The target is a putative restriction endonuclease from the thioautotrophic gill symbiont of Bathymodiolus azoricus. Its binding site covers the end of a charged helix, the loop that follows, and a second loop rich in tyrosine and glycine.

Target sequence: MSTAQGNMADIVCDYGDFGLTVEVTMQGGQRQYETEGEPVTRHLAKVKRETDKPAYCFFIAPNINEACIAYFYGLHKINISYYGGKSTIVPLPLSIFLKNG

Starting antibody Fv: VH: DVQLQESGPSLVKPSQTLSLTCSVTGDSVTSKRWSWIRKFPGNRLEYMGFVGYDGETFYNPSLKSRISITRDTSKNQYYLDLNSVTTEDTATYYCANLNKDYWGQGTLVTVSA VL: DIVLTQSPATLSVTPGNSVSLSCRASQSVENELHWYQQKSHESPRLLIKYASQLVSGIPSRFSGSGSGTDFTLSINSVETEDFGMYFCQQRETDLPTFGGGTKLEIK

The predicted pose of the binder on its target:
Amino acid sequence: MSTAQGNMADIVCDYGDFGLTVEVTMQGGQRQYETEGEPVTRHLAKVKRETDKPAYCFFIAPNINEACIAYFYGLHKINISYYGGKSTIVPLPLSIFLKNG
Amino acid sequence: DVQLQESGPSLVKPSQTLSLTCSVTGDSVTSKRWSWIRKFPGNRLEYMGFVGYDGETFYNPSLKSRISITRDTSKNQYYLDLNSVTTEDTATYYCANLNKDYWGQGTLVTVSA
Amino acid sequence: DIVLTQSPATLSVTPGNSVSLSCRASQSVENELHWYQQKSHESPRLLIKYASQLVSGIPSRFSGSGSGTDFTLSINSVETEDFGMYFCQQRETDLPTFGGGTKLEIK
């Protein structure tokens, strides 16, 4: 629920056997981890609580900061009770579809 | 209709393990997060933890060294084990699912020498 | 832990009058605030979910309001069946916590 930067609203999908969140942000660089890491994880945990189902997240941004990659990788491997266990947050950089090379 | 029913001893001695069973009918123990919640004398409610659809667990940090919540899918039951109990663990214990507002009837467990 | 403080602890009311019960959270819980009723020798029953959504089957005299840290349960024209305990609960995190309760009793 971003208010200041024109960030995209969360998208939540229910596929019967699992839930899906989609988080879209224009944040990049170092501040991406600081502003997006915990909120996207907490939003995913809410979907797990509300649906009683496994749930997964796609994190979409122009570029994905290395700190975010490391953070989401750790969340995928480590059971963190505060977030309802392990969290699967898949970073999807939009730059792979853009001509940068 | 979904029904939850607690069972287990009503009296446990200090230092022993409090063990309770929740029998689930009308739903699968693998379909939801199934919780234990207790109500102390004086009407204070405490969330204890859950076991979820994939066997994952969450425990209230205040209980983490003493609590275990497990399940048996063939019996469609889930369990509470609370180790090293004291008189402070005297409470009514409920099995529950918060999302659907399913609650068992509650079972009073007294911890006394 | 998110602490929920309910007030008053006891509320005496004559049937037919209206009451409001307060729940205040130690930090924002957004709209993840829920209200339960528990009568003597019964299990808790959900009345209001997400601060203001009336649960199916609950009489319309119950309503909830608030967001963030300050929440209110209102009962319009209290009936004799409404006496008992009322608890707020937050689910903003994976550790739900409950308020200390308000006892609604006949004046």

Binder residues carry H: or L: for the heavy or light chain, target residues have no prefix, and numbering is sequential along each chain. All structures and binding outcomes here are computed predictions, not measurements. Each round starts from the working design, the best so far, and is compared with it.

## Round 1

Do H:Asn99Ile and L:Thr93Phe favour or disfavour binding? H:Asn99 hydrogen-bonds to Asp52 and the backbone of Arg49 and Glu50, while L:Thr93 grazes Arg49.

They strongly disfavour predicted binding and are dropped. No reliable pose emerges. Isoleucine cannot make asparagine's side-chain hydrogen bonds, though the bulky phenylalanine could also be responsible.

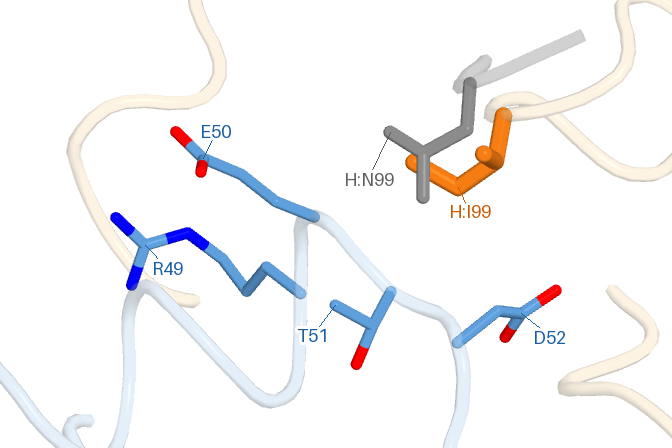
H:Asn99Ile, with the old side chain gray, the new one orange, and target residues Arg49 to Asp52 blue. Throughout, dashed lines are the polar contacts of just the one model drawn; the text goes by what most predictions agree on, which may be fewer bonds.

## Round 2

Do H:Lys32Arg and L:Leu54Ser push affinity up or down? H:Lys32 rests against Asp52, and L:Leu54 has no lasting target contact.

Predicted affinity moves in neither direction, so neither is kept. Arginine meets Asp52 as lysine did, plausibly because both are long and positive. A new backbone hydrogen bond from H:Thr57 to Ser81 brings no evident gain.

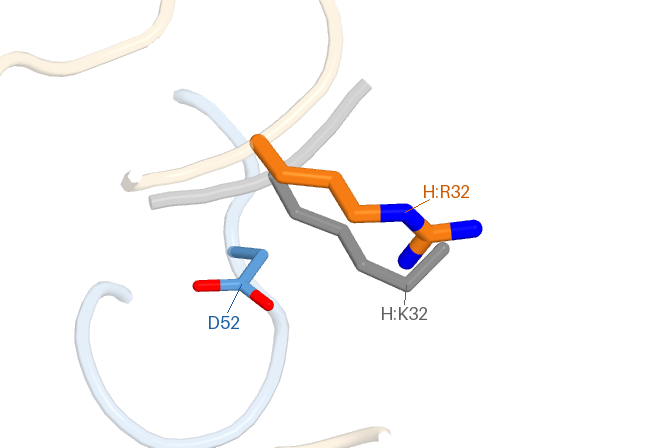
H:Lys32Arg beside Asp52.

## Round 3

With H:Arg33Glu and L:Glu92Arg, would the complex be more or less stable? H:Arg33 lies against Lys48 and its backbone hydrogen-bonds to Asp52, while the backbone of L:Glu92 bonds to Arg49.

It is modelled as far less stable, and both are discarded. The binder has no dependable placement. Either charge reversal could cause repulsion, from Asp52 or Arg49 respectively.

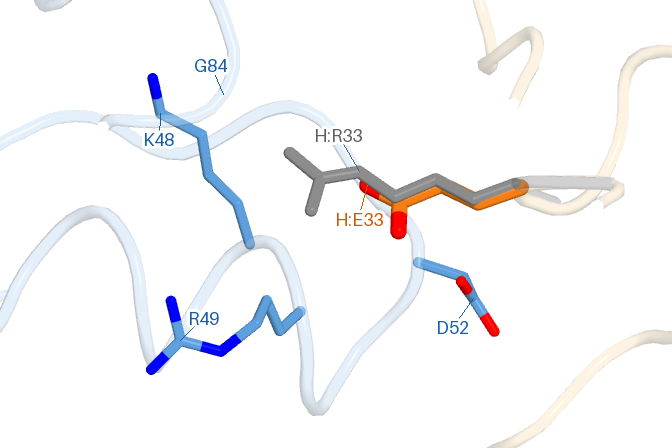
H:Arg33Glu laid onto the earlier design's pose, with Lys48, Arg49, Asp52 and Gly84.

## Round 4

Is binding tighter, looser or the same with H:Arg33Tyr and H:Phe58Gln? The arginine touches Lys48 and Asp52, and the phenylalanine touches Ser81.

It is predicted to be much looser, so the working design stands. No convincing complex forms, and this round cannot separate the two substitutions.

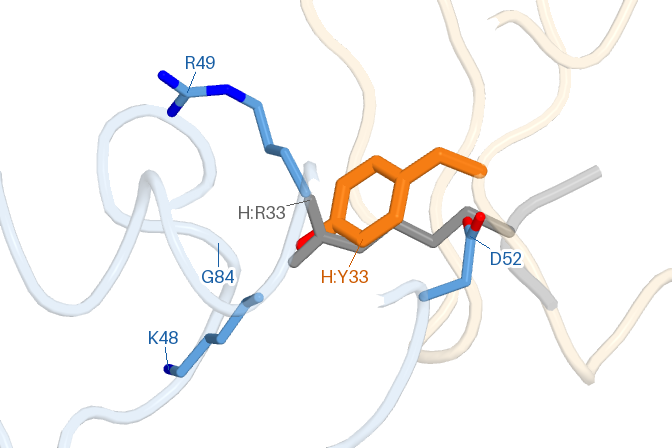
H:Arg33Tyr with Lys48, Arg49, Asp52 and Gly84.

## Round 5

What is the expected effect of L:Asp94Glu? The aspartate lies against Arg49, forms a salt bridge with it, and hydrogen-bonds to the Gly84 backbone.

It is expected to enhance binding and joins the working design. Glutamate keeps the Arg49 contacts and trades the hydrogen bond for packing against Tyr82, Tyr83 and Gly84. Its extra methylene probably lets it span helix and loop.

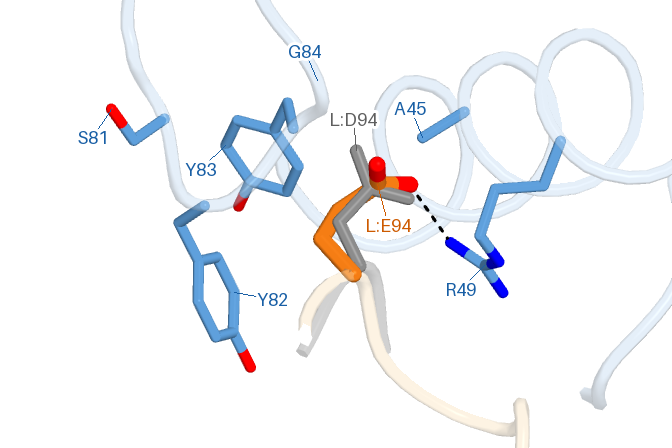
L:Asp94Glu with Arg49, Tyr82, Tyr83 and Gly84.

## Round 6

Does L:Glu32Asp favour or disfavour binding? The glutamate forms a salt bridge with Lys46 but sits near the like-charged Glu50.

It does neither in the prediction and is not kept. The shorter acid retains both neighbours, so the balance of attraction and repulsion presumably changes little.

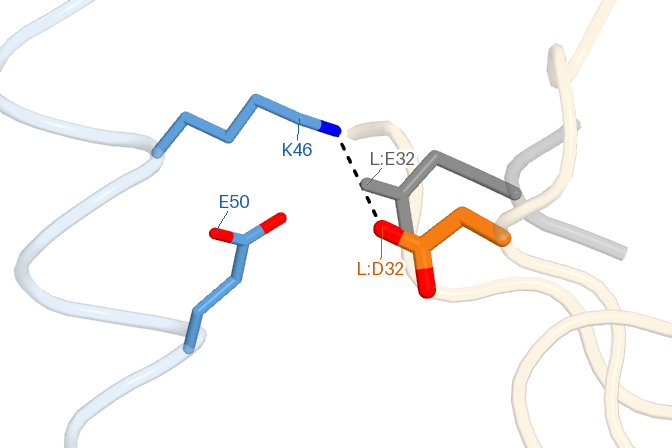
L:Glu32Asp with Lys46 and Glu50.

## Round 7

Which way do H:Lys32Asn, H:Asn99Lys and L:Glu94Met push affinity? Both heavy-chain residues touch Asp52, H:Asn99 also bonds to the Arg49 backbone, and L:Glu94 links Arg49 with the second loop.

Predicted affinity falls steeply, and all are dropped. No trustworthy pose remains. Losing the asparagine's hydrogen bonds or the glutamate's salt bridge could explain this, but neither is isolated.

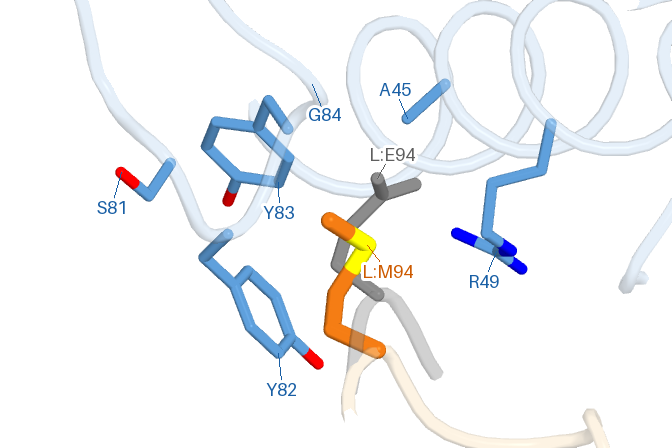
L:Glu94Met with Arg49, Tyr82, Tyr83 and Gly84.

## Round 8

Would L:Glu32Arg, reversing the charge beside Lys46 and Glu50, make the complex more or less stable?

It is computed to be about equally stable, so glutamate stays. Arginine pairs with Glu50 but sits near the positive Lys46, which gains a salt bridge with L:Glu92. Either charge seems to meet offsetting attraction and repulsion here.

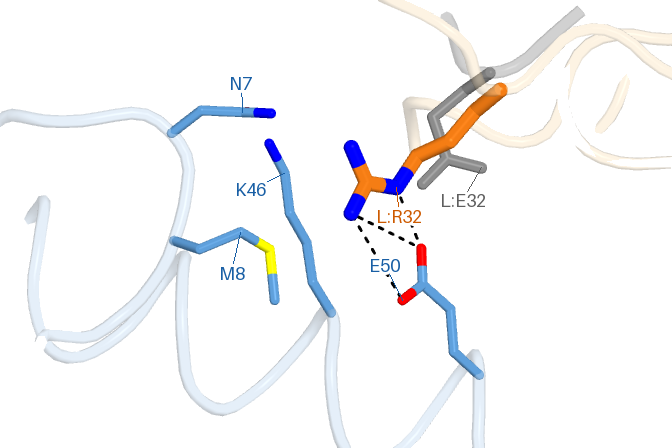
L:Glu32Arg with Asn7, Met8, Lys46 and Glu50.

## Round 9

Do H:Ser31His, H:Phe50Thr and L:Glu30Gln tighten binding, loosen it or leave it alone? H:Ser31 brushes Asp52, H:Phe50 has no consistent target contact, and L:Glu30 rests on Asn7.

Predicted binding is far looser, and none is kept. With no credible pose, the contacts do not reveal why.

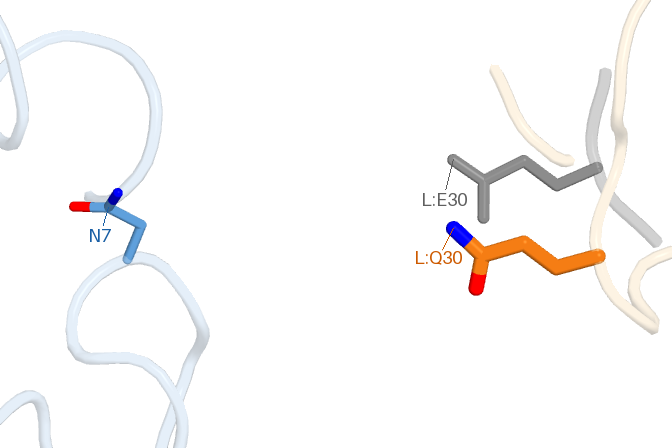
L:Glu30Gln beside Asn7.

## Round 10

What should be expected of H:Tyr53Asp, H:Phe58Ile and L:Thr93Ala? The tyrosine covers Lys53 and Pro54, the phenylalanine meets Ser81, and the threonine grazes Arg49.

They are expected to diminish binding and are set aside. H:Asp53 keeps only Lys53, H:Ile58 touches Ser81 and Gly84, and L:Ala93 still grazes Arg49. H:Arg33 shifts from Lys48 to Arg49, against which L:Glu94 stops packing. The lost packing may outweigh a new hydrogen bond from L:Tyr50 to Glu50.

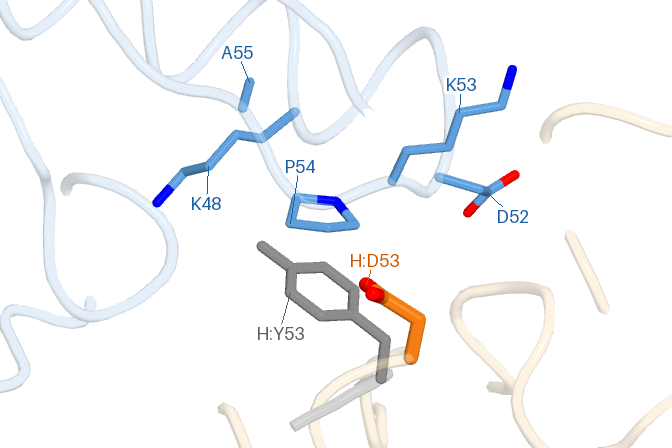
H:Tyr53Asp with Asp52, Lys53 and Pro54.

## Round 11

Does H:Arg33Tyr alone, replacing the residue against Lys48 and Asp52, favour or disfavour binding?

It heavily disfavours modelled binding, so arginine stays. This substitution suffices to leave the pose unresolved, perhaps because a rigid ring cannot fit where the flexible arginine lies.

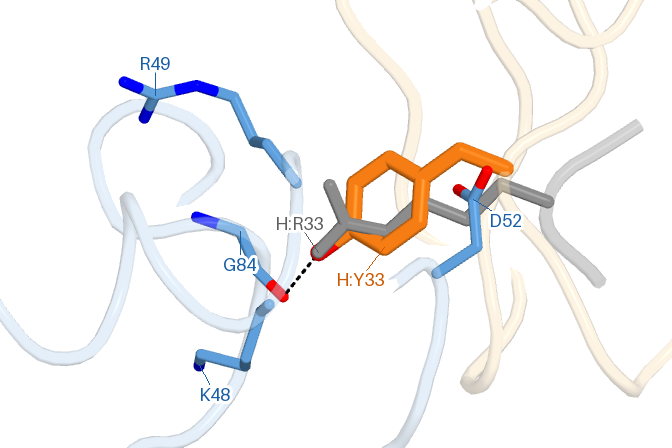
H:Arg33Tyr among Lys48, Arg49, Asp52 and Gly84.

## Round 12

Does affinity rise or fall with H:Arg33Gly, which removes the side chain touching Lys48?

Predicted affinity falls sharply, and the substitution is dropped. Again no reliable pose appears. Glycine could in principle keep the backbone bond to Asp52, so lost packing or added flexibility is the likelier cause.

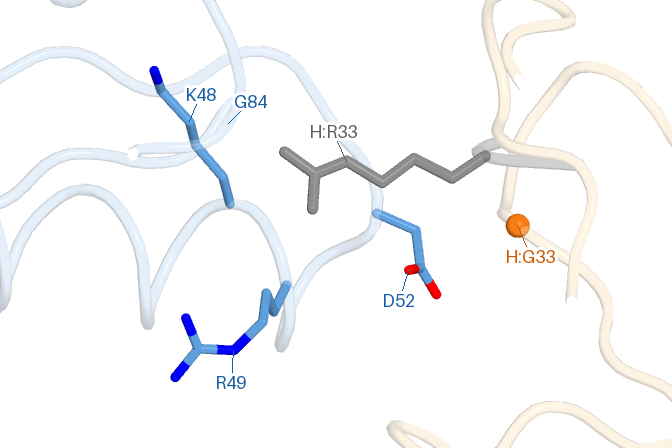
H:Arg33Gly with Lys48, Arg49, Asp52 and Gly84.

## Round 13

If H:Tyr53His, H:Glu56Asp and H:Phe58Ala went in, would the complex be more or less stable? The tyrosine covers Lys53 and Pro54, the glutamate just reaches Lys86, and the phenylalanine meets Ser81.

It is predicted to be far more stable, and all three are carried forward. H:His53 keeps the packing and adds a hydrogen bond to the Asp52 backbone. H:Asp56 settles against Gly85 and Lys86, forming a salt bridge with that lysine and a hydrogen bond to its backbone. H:Ala58 still touches Ser81.

Elsewhere, H:Phe50 meets Gly84, H:Arg33 meets Arg49, and the H:Thr57 backbone bonds to Asn79. H:Asn99 loses its hydrogen bond to Asp52, and L:Glu32 its salt bridge. Smaller side chains may let this heavy-chain loop sit closer, though none can take sole credit.

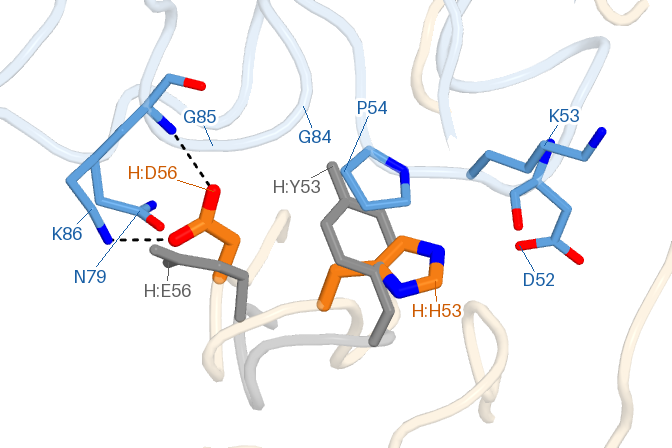
H:Tyr53His and H:Glu56Asp with Asp52, Lys53, Pro54, Gly85 and Lys86.

## Round 14

What is the verdict on H:Tyr59Phe with L:Leu95Ser: tighter, looser or the same? The tyrosine's backbone hydrogen-bonds to Ser81, and the leucine makes no persistent target contact.

Modelled binding is tighter, and both enter the working design. H:Phe59 keeps the backbone bond, L:Ser95 gains no lasting contact, and H:Arg33 now packs against Asp52. The substituted residues' contacts do not explain the gain, which may be indirect.

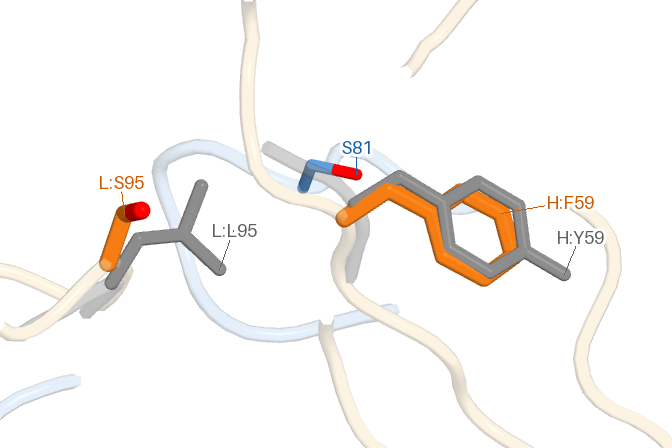
H:Tyr59Phe and L:Leu95Ser with Ser81.

## Round 15

How is H:Asp56Asn expected to affect binding? The aspartate touches Gly85 and engages both the charge and the backbone of Lys86.

It is expected to diminish binding, so aspartate stays. Asparagine keeps the packing but loses the salt bridge and hydrogen bond. Since the two are similar in size, the negative charge probably matters.

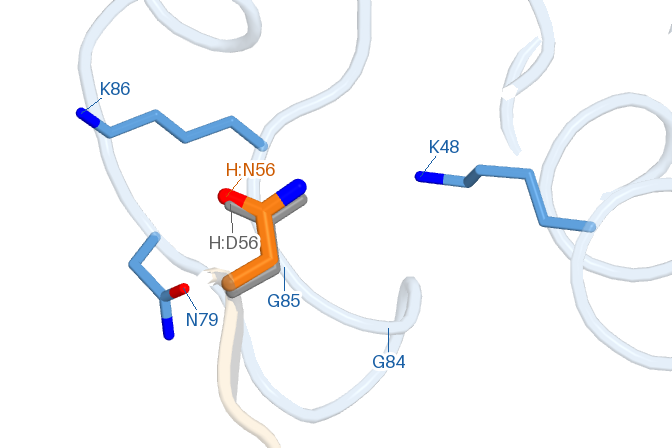
H:Asp56Asn with Asn79, Gly85 and Lys86.

## Round 16

Do H:Lys32Leu, H:Phe50Arg and H:Ala58Gly favour or disfavour binding? The existing residues rest on Asp52, Gly84 and Ser81 respectively.

They strongly disfavour predicted binding and are discarded. Leucine still meets Asp52, but arginine and glycine only skim the second loop. Despite some new contacts elsewhere, H:Arg33 leaves Lys48, and both it and H:His53 lose hydrogen bonds to Asp52. Poorer packing on one loop may disturb the fit on the other.

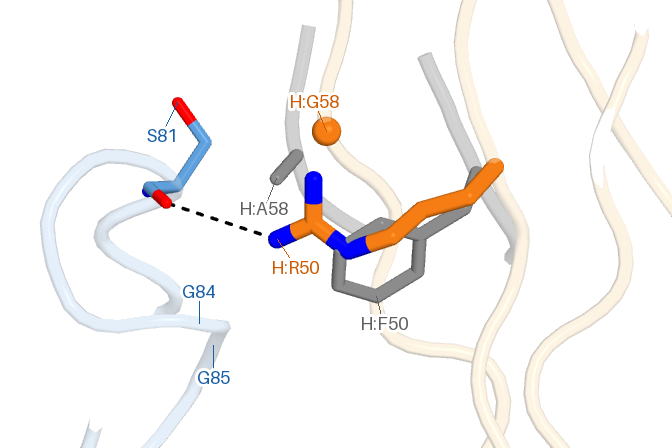
H:Phe50Arg and H:Ala58Gly with Ser81, Gly84 and Gly85.

## Round 17

Does H:Arg33Asn push affinity up or down? The arginine presses against Lys48 and Asp52, with a backbone hydrogen bond to the latter.

Predicted affinity goes down, and arginine is retained. Asparagine keeps the backbone bond and adds a side-chain bond to Asp52, but loses the packing. H:Asn99 and L:Glu32 regain their earlier bonds, while H:His53 and H:Thr57 lose hydrogen bonds to Asp52 and Asn79 respectively. A short polar residue seems only partly to replace arginine's long reach.

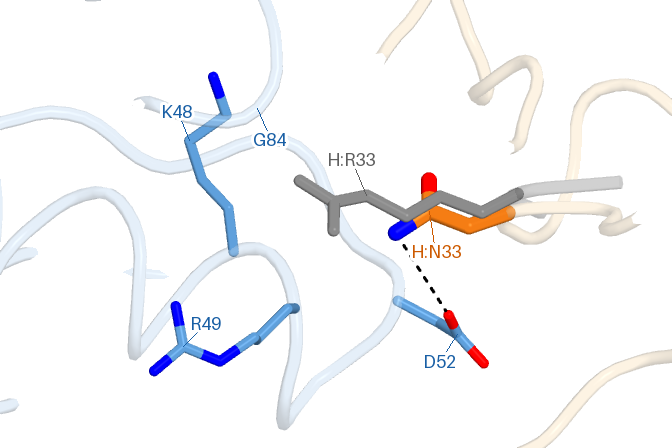
H:Arg33Asn with Lys48, Arg49, Asp52 and Gly84.

## What does this target want?

The best design is that of round 14, predicted to bind far better than the start and with a confidently modelled interface. It carries H:Tyr53His, H:Glu56Asp, H:Phe58Ala, H:Tyr59Phe, L:Asp94Glu and L:Leu95Ser.

Final sequence: VH: DVQLQESGPSLVKPSQTLSLTCSVTGDSVTSKRWSWIRKFPGNRLEYMGFVGHDGDTAFNPSLKSRISITRDTSKNQYYLDLNSVTTEDTATYYCANLNKDYWGQGTLVTVSA VL: DIVLTQSPATLSVTPGNSVSLSCRASQSVENELHWYQQKSHESPRLLIKYASQLVSGIPSRFSGSGSGTDFTLSINSVETEDFGMYFCQQRETESPTFGGGTKLEIK

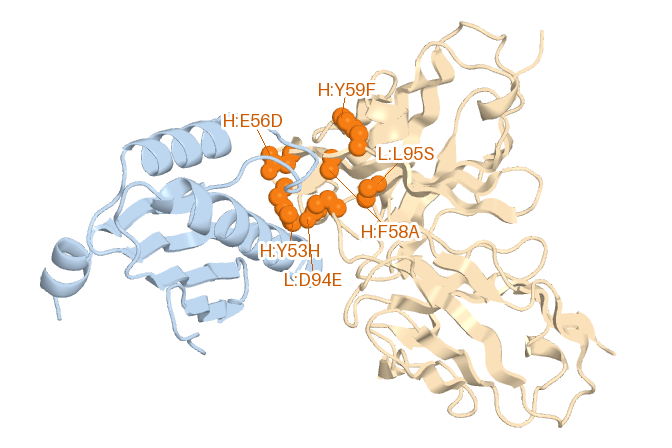
The whole final complex, with the target pale blue, the binder pale orange, and side chains that differ from the start as orange spheres.

The predictions favour acids of the appropriate length facing the target's basic residues: glutamate at L:94 for Arg49 and aspartate at H:56 for Lys86. They also favour arginine at H:33 against Lys48 and Asp52, where asparagine costs predicted affinity and tyrosine or glycine costs much more.

Support is less direct, coming only from combined substitutions, for a hydrogen-bonding ring at H:53, alanine at H:58 beside Ser81, phenylalanine at H:50 against Gly84, and asparagine at H:99 bonding to the helix end. The same holds for H:Phe59 with L:Ser95. L:32 accepts either charge, and H:32 appears to accept lysine or arginine.

The predictions argue against replacing H:Arg33 or neutralising H:Asp56 and, more tentatively, against removing the acid at L:94 or substituting H:Asn99 or H:Phe50.